# Substitutions in a minibinder against a Microcystis Fido domain-containing protein

The starting design is a 68-residue helical minibinder that lays its first two helices across a largely helical surface of its target, a Fido domain-containing protein from Microcystis.

Target sequence: MIEEPKWLSSDAVQVIQETLIARTGGTQGVLNLTLLESTVNKPKFFFQYEPESSIFKLAAAYGYGFVKNHCFCDGNKRIALATVSIFLRKNGYRLNASEAETVTFFLGLAGGLETYEEGFARLTDWIEQYAIKLED

Starting design: MSKREFKAFVEDQEELVAVLREMLDVEEYLIFVDKIEALIQRKYGEMTPEQRQRAKELLARFRRLAYQ

Predicted starting complex, target first:
Amino acid sequence: MIEEPKWLSSDAVQVIQETLIARTGGTQGVLNLTLLESTVNKPKFFFQYEPESSIFKLAAAYGYGFVKNHCFCDGNKRIALATVSIFLRKNGYRLNASEAETVTFFLGLAGGLETYEEGFARLTDWIEQYAIKLED
Amino acid sequence: MSKREFKAFVEDQEELVAVLREMLDVEEYLIFVDKIEALIQRKYGEMTPEQRQRAKELLARFRRLAYQ
């Protein structure tokens, strides 16, 4: 009894990026459109090949993808956090971490020397630790 | 736009607002609502007159949230 998650669209991610760079005066939105589409679609492929993937793993696929792939000229860490948060909310959770905890974690993730697999797993565990189920 | 498609579109924007309202300061949030308005404008031709009116009401509600 595995319900398909509600996914983020490329439109939603682009609106987020445009919003986050507006005050910096950025004229370049998407650095690599193919990489953006790959990053946005990766959680769907995880679900397709592993339907029992947790919501937290699927959220991490968005977040880690944006942190590591540099799809945008600017704002990739903020976009990563926004996409994790929105995906969780679409699927019945909210991220319950302080601003300081979140900033510290994502800075460490972006600068980490661990393997891709280790960093992805660490983000998955962090999301699961801080996610709480929304009350209906 | 079908009733189902429009409902999903509205729900997507409401979910974005719920998260981003808490993440963004007032200035950034109003920029975000302007971007939603641009998206709605691109889809206007696919909307019925009723859907267009509901989209305008949605935008007005999102703008009011900036001050609450």

Binder Leu16, Val19 and Met23 on helix 1, with Ile31 and Phe32 on helix 2, form the nonpolar center of the interface. On either side, acidic binder residues pair with target Lys90, Arg23 and Arg78. All structures and outcomes here are computed predictions, and none has been checked by experiment.

## 1. Leu39→Asn

Binder Leu39, on helix 2, only grazes target Asp11. With asparagine there, the mutant underperforms the starting design in silico. It has no reliable placement on the target, and the faint original contact does little to explain the loss.

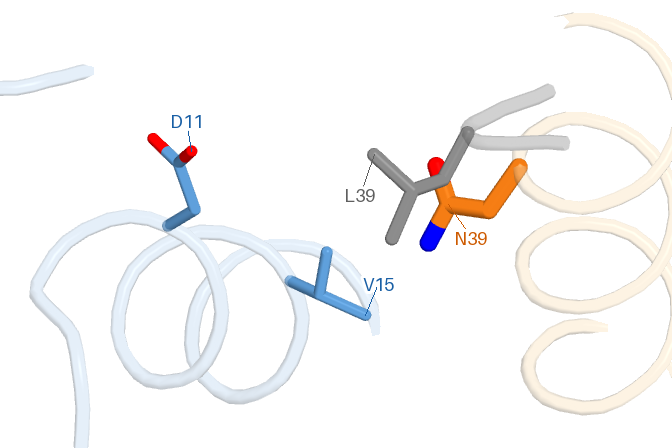
Leu39→Asn near target Asp11 and Val15, with the old side chain in gray, the new one in orange and target residues in blue. Here and below, any dashes link polar atoms that lie close in one sampled model; the text counts only contacts that most of the models share.

## 2. Met23→Arg

Met23, on binder helix 1, rests against target Leu81 and Ala82. Arginine in its place is predicted to destabilize the complex severely. No dependable binding mode emerges, plausibly because a positive charge suits neither this nonpolar patch nor the nearby target Arg78.

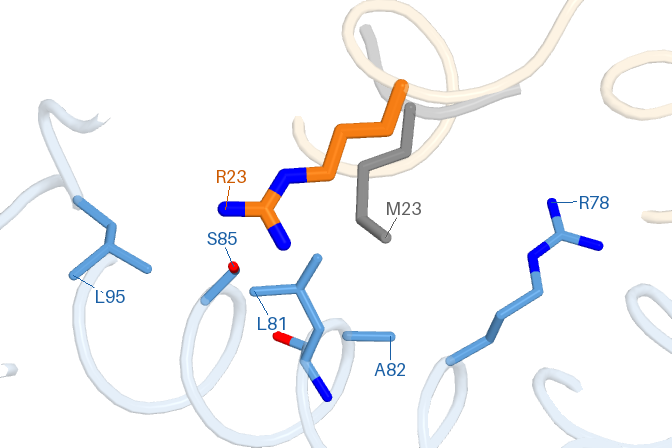
Met23→Arg, overlaid on the earlier pose, with target Arg78, Leu81, Ala82 and Ser85.

## 3. Met23→Trp

Tryptophan now replaces the same methionine over target Leu81 and Ala82. This mutant also underperforms by a wide margin in silico, and its position is uncertain. Since tryptophan is uncharged, the two results together suggest that the site has little room for a bulkier side chain.

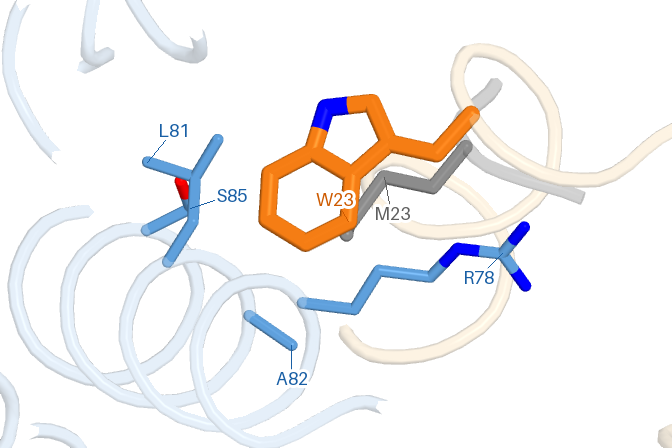
Met23→Trp beside target Arg78, Leu81, Ala82 and Ser85.

## 4. Asp12→Asn and Glu27→Arg

Both binder positions start in salt bridges, Asp12 on helix 1 with target Lys90 and Glu27 on helix 2 with target Arg23. The paired substitutions are predicted to destabilize the complex greatly, leaving no well-defined pose. Neutralizing one acid and reversing the other probably spoils the charge match, although their effects cannot be separated.

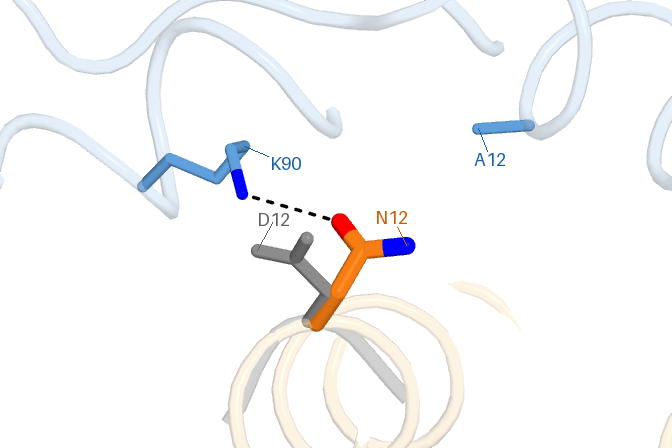
Asp12→Asn with target Ala12 and Lys90.

## 5. Leu16→Val

Valine shortens binder Leu16, which sits on helix 1 among target Ala12, Ile16 and Ile86. In silico the mutant underperforms, so the starting design remains the running best. The pose is too uncertain to show why.

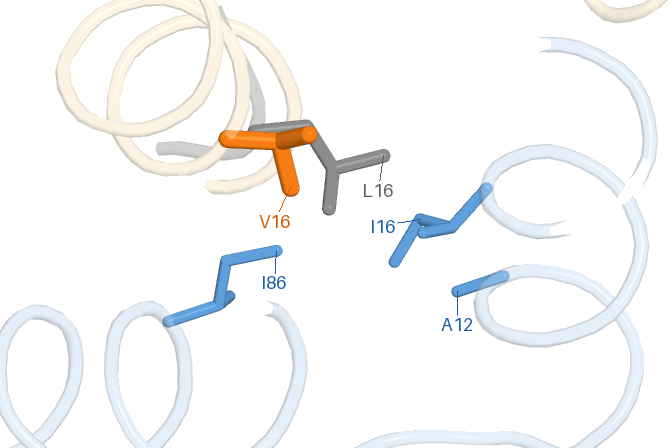
Leu16→Val among target Ala12, Ile16 and Ile86.

## 6. Val19→Trp and Glu27→Trp

Tryptophans replace binder Val19, which lies against target Ser85, Ile86 and Arg89, and binder Glu27, a partner of target Arg23. Together they are predicted to destabilize the complex sharply. The binder cannot be placed with confidence, and crowding at position 19, loss of the acid at 27, or both could be responsible.

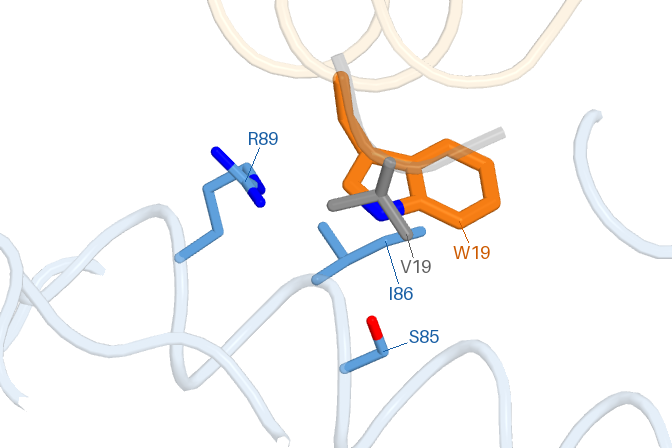
Val19→Trp with target Ser85, Ile86 and Arg89.

## 7. Asp12→Glu

This substitution lengthens binder Asp12, which pairs with target Lys90, by one methylene group. The mutant outperforms the starting design in silico and becomes the running best. Glu12 hydrogen-bonds to the side chain and backbone of target Ser9, a loop residue that its extra length probably brings within reach. Elsewhere, binder Glu22 pairs with target Arg89, and binder Ile31 and Leu39 meet target Thr19 and Val15, respectively. Binder Met23 loses its packing, and Val19 leaves target Ser85.

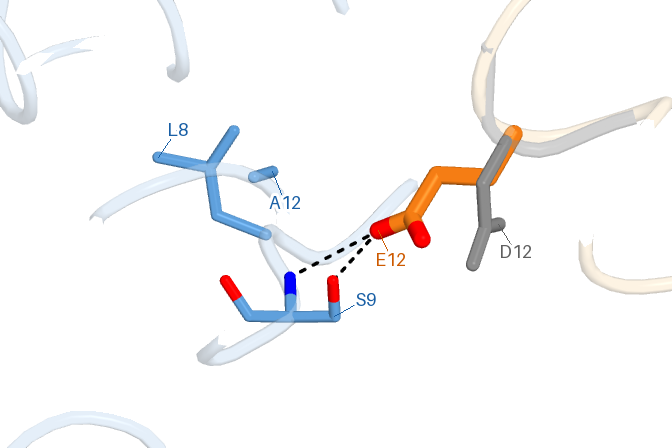
Asp12→Glu with target Leu8, Ser9 and Ala12, the old binder overlaid on the new pose.

## 8. Val19→Arg

In the running best, binder Val19 touches target Ile86, Arg89 and Lys90. Arginine here is predicted to be strongly destabilizing. No credible pose results, as might be expected when a long, positive side chain is pressed toward two basic residues.

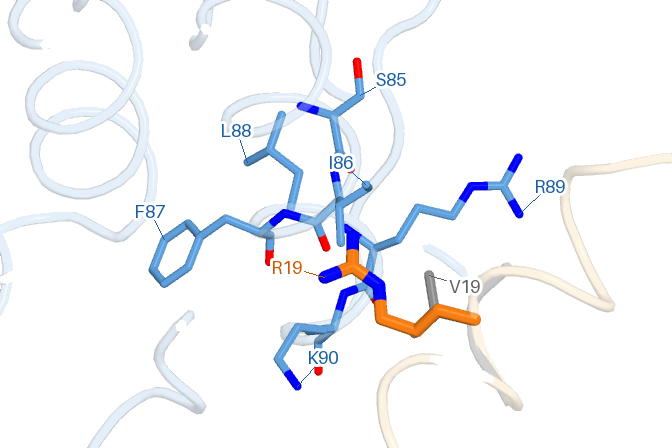
Val19→Arg, overlaid on the earlier pose, with target Ser85 through Lys90.

## 9. Val19→Phe

Phenylalanine takes the place of the same valine beside target Ile86, Arg89 and Lys90. The mutant underperforms the running best heavily in silico. The ring settles on target Ala82, Ser85 and Ile86, and binder Glu12 and Leu16 gain contacts, but binder Leu20 loses target Ile86 and binder Ile31 loses target Thr19. The added bulk may disturb how both helices sit.

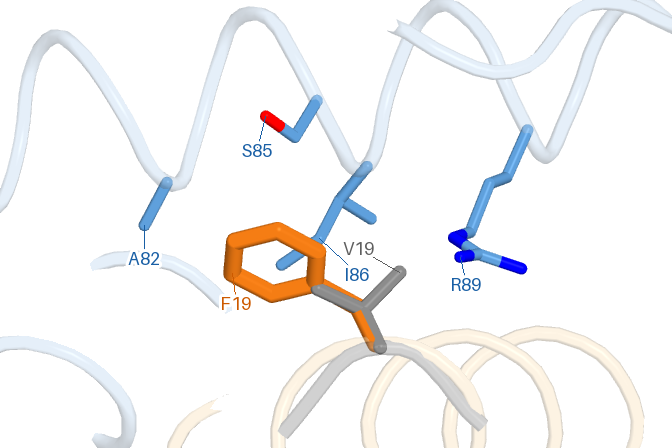
Val19→Phe with target Ala82, Ser85, Ile86 and Arg89, the old binder overlaid on the new pose.

## 10. Glu12→His

Histidine replaces the binder glutamate that hydrogen-bonds to target Ser9. A large destabilization of the complex is predicted. The binder shifts, and His12 hydrogen-bonds to target Lys90 instead. Binder Val19 and Met23 recover earlier packing, while Leu16, Leu20 and Glu22 lose contacts. The position seems to favor glutamate's combination of reach and negative charge.

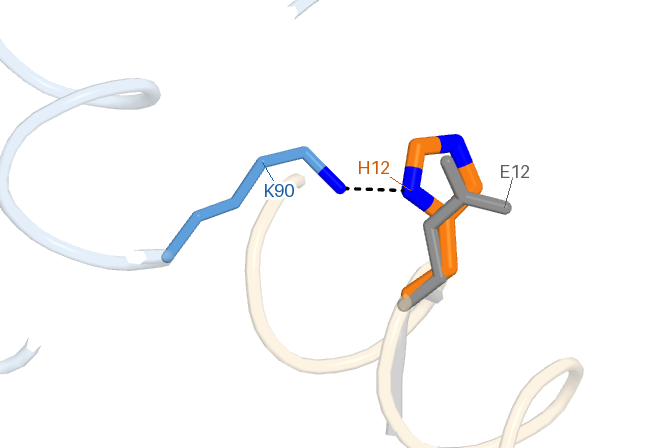
Glu12→His with target Lys90, the old binder overlaid on the new pose.

## 11. Leu16→Thr

Binder Leu16, now resting on target Ala12, becomes threonine. The substitution is predicted to stabilize the complex and is carried forward. Thr16 contacts target Ile86, binder Glu12 adds target Ala12 and a salt bridge to target Lys90, and binder Ala18 meets target Arg89, while binder Leu20 and Glu22 lose contacts. Helix 1 may seat better, but smaller size alone is a doubtful explanation, since the similarly shaped valine underperformed when position 12 was still aspartate.

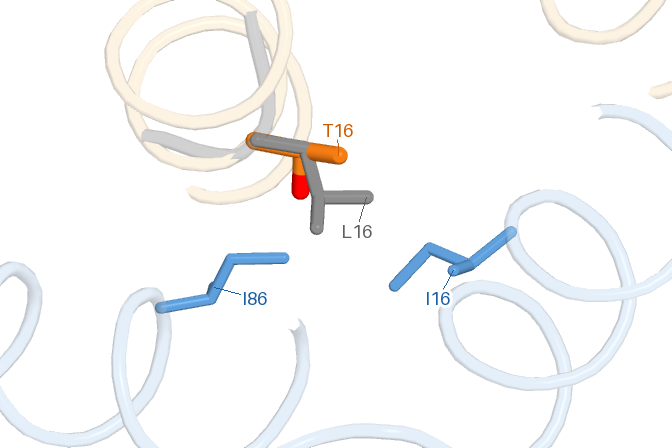
Leu16→Thr with target Ile16 and Ile86, the old binder overlaid on the new pose.

## 12. Thr16→Ile and Asp25→Trp

Binder Thr16 lies against target Ile86, and Asp25, in the loop after helix 1, pairs with target Arg23. Changing both gives a mutant that greatly underperforms in silico. Ile16 keeps the Ile86 contact, whereas Trp25 merely brushes Arg23, and binder Glu12, Glu27 and Ile31 lose packing. The missing salt bridge is a plausible cause, though neither substitution is tested alone.

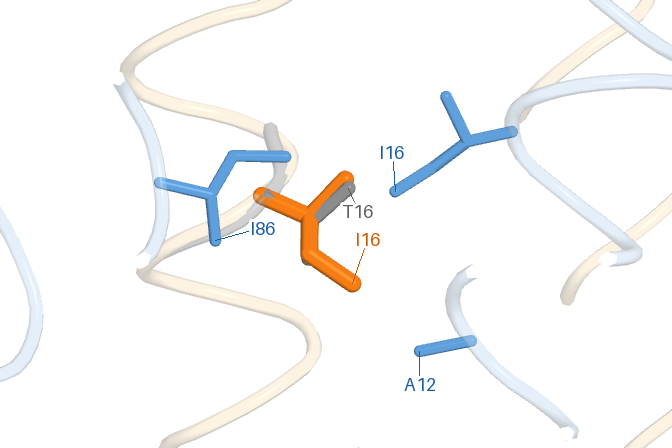
Thr16→Ile among target Ala12, Ile16 and Ile86.

## 13. Glu15→Asp and Ile36→Val

Two binder side chains are shortened. Glu15 on helix 1 lies along target Arg89 and Lys90, forming a salt bridge with the lysine, while Ile36 on helix 2 scarcely reaches target Val15. The double mutant outperforms the running best in silico and replaces it. Asp15 still touches both basic residues but pairs with Arg89, which binder Val19 no longer contacts, and Val36 stays marginal. The switched salt bridge may explain the gain, but the credit cannot be assigned to either substitution.

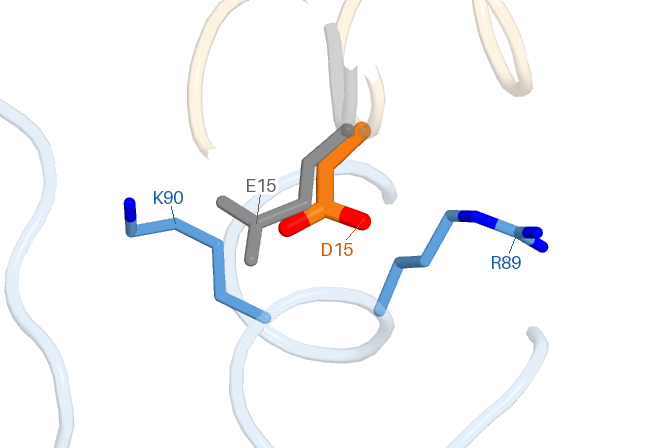
Glu15→Asp with target Arg89 and Lys90.

## 14. Phe32→Leu

Phe32, on binder helix 2, covers target Val15 and Thr19. Leucine leaves predicted stability about unchanged and is not kept. Leu32 retains only the Thr19 contact, while binder Val19 regains target Arg89. An aromatic ring appears to be dispensable here.

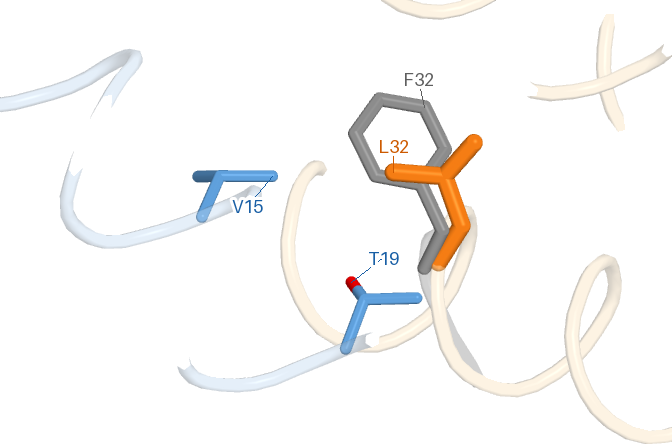
Phe32→Leu with target Val15 and Thr19.

## 15. Val19→Leu

Leucine adds a single carbon to binder Val19, currently against target Ser85 and Ile86. The substitution is predicted to destabilize the complex severely, and no trustworthy pose is obtained. Every replacement tried here is larger than valine, which points to a tight limit on space.

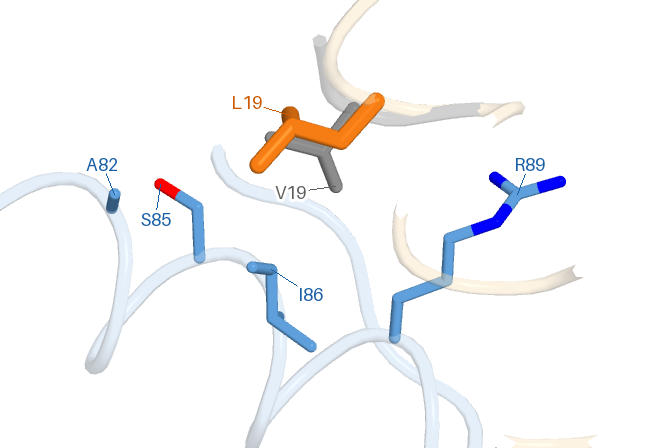
Val19→Leu with target Ala82, Ser85, Ile86 and Arg89.

## 16. Ala55→Leu

Ala55 lies on binder helix 3 and has no consistent contact with the target. The leucine mutant roughly matches the running best in silico and is not carried forward. Binder Val19 again picks up target Arg89, but Leu55 stays off the interface, which probably accounts for the neutral result.

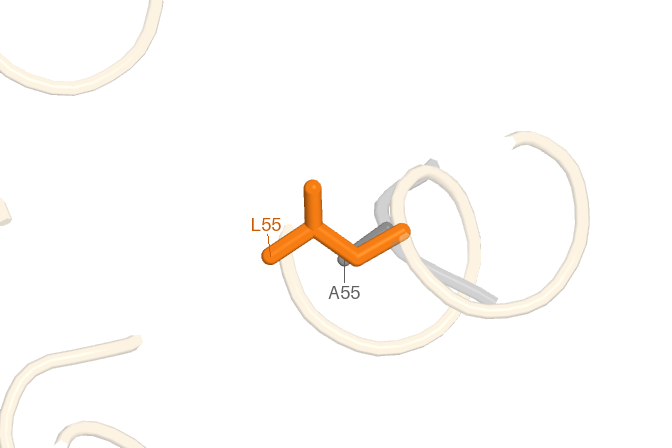
Ala55→Leu, with no target residue near enough to be drawn.

## The best design and what the target favors

The best design overall is mutant 13, which carries Asp12→Glu, Glu15→Asp, Leu16→Thr and Ile36→Val. It far outperforms the starting design in silico, and its interface is predicted with confidence.

Final design: MSKREFKAFVEEQEDTVAVLREMLDVEEYLIFVDKVEALIQRKYGEMTPEQRQRAKELLARFRRLAYQ

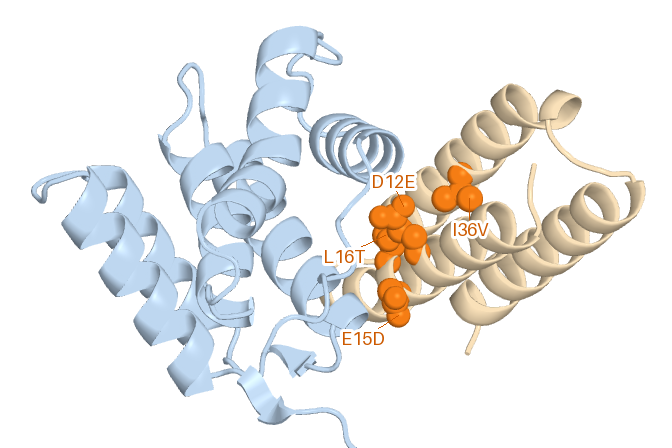
The final complex, with the target in pale blue, the binder in pale orange and side chains that differ from the start as orange spheres.

The predictions favor modestly sized side chains where binder helix 1 meets the target: threonine at 16 against target Ile16 and Ile86, valine at 19 against Ser85 and Ile86, and a flexible methionine at 23 against Leu81 and Ala82. On helix 2, binder Ile31, Phe32 and Leu39 provide a nonpolar face for target Val15, Thr19 and Ala22, with leucine serving about as well at 32.

Around this center, they favor complementary charges. Binder Glu12 reaches both target Ser9 and Lys90, and binder Asp15 pairs with target Arg89. Binder Asp25, Glu27 and Glu28 gather around target Arg23, with Glu28 also engaging target Arg78, while binder Lys35 and Lys43 meet target Glu18 and Asp11, respectively.

The predictions argue against enlarging binder Val19, placing a bulky or positive residue at 23, and using histidine at 12 or asparagine at 39. They also discourage removing the acids that face target Arg23, although that evidence comes only from double mutants.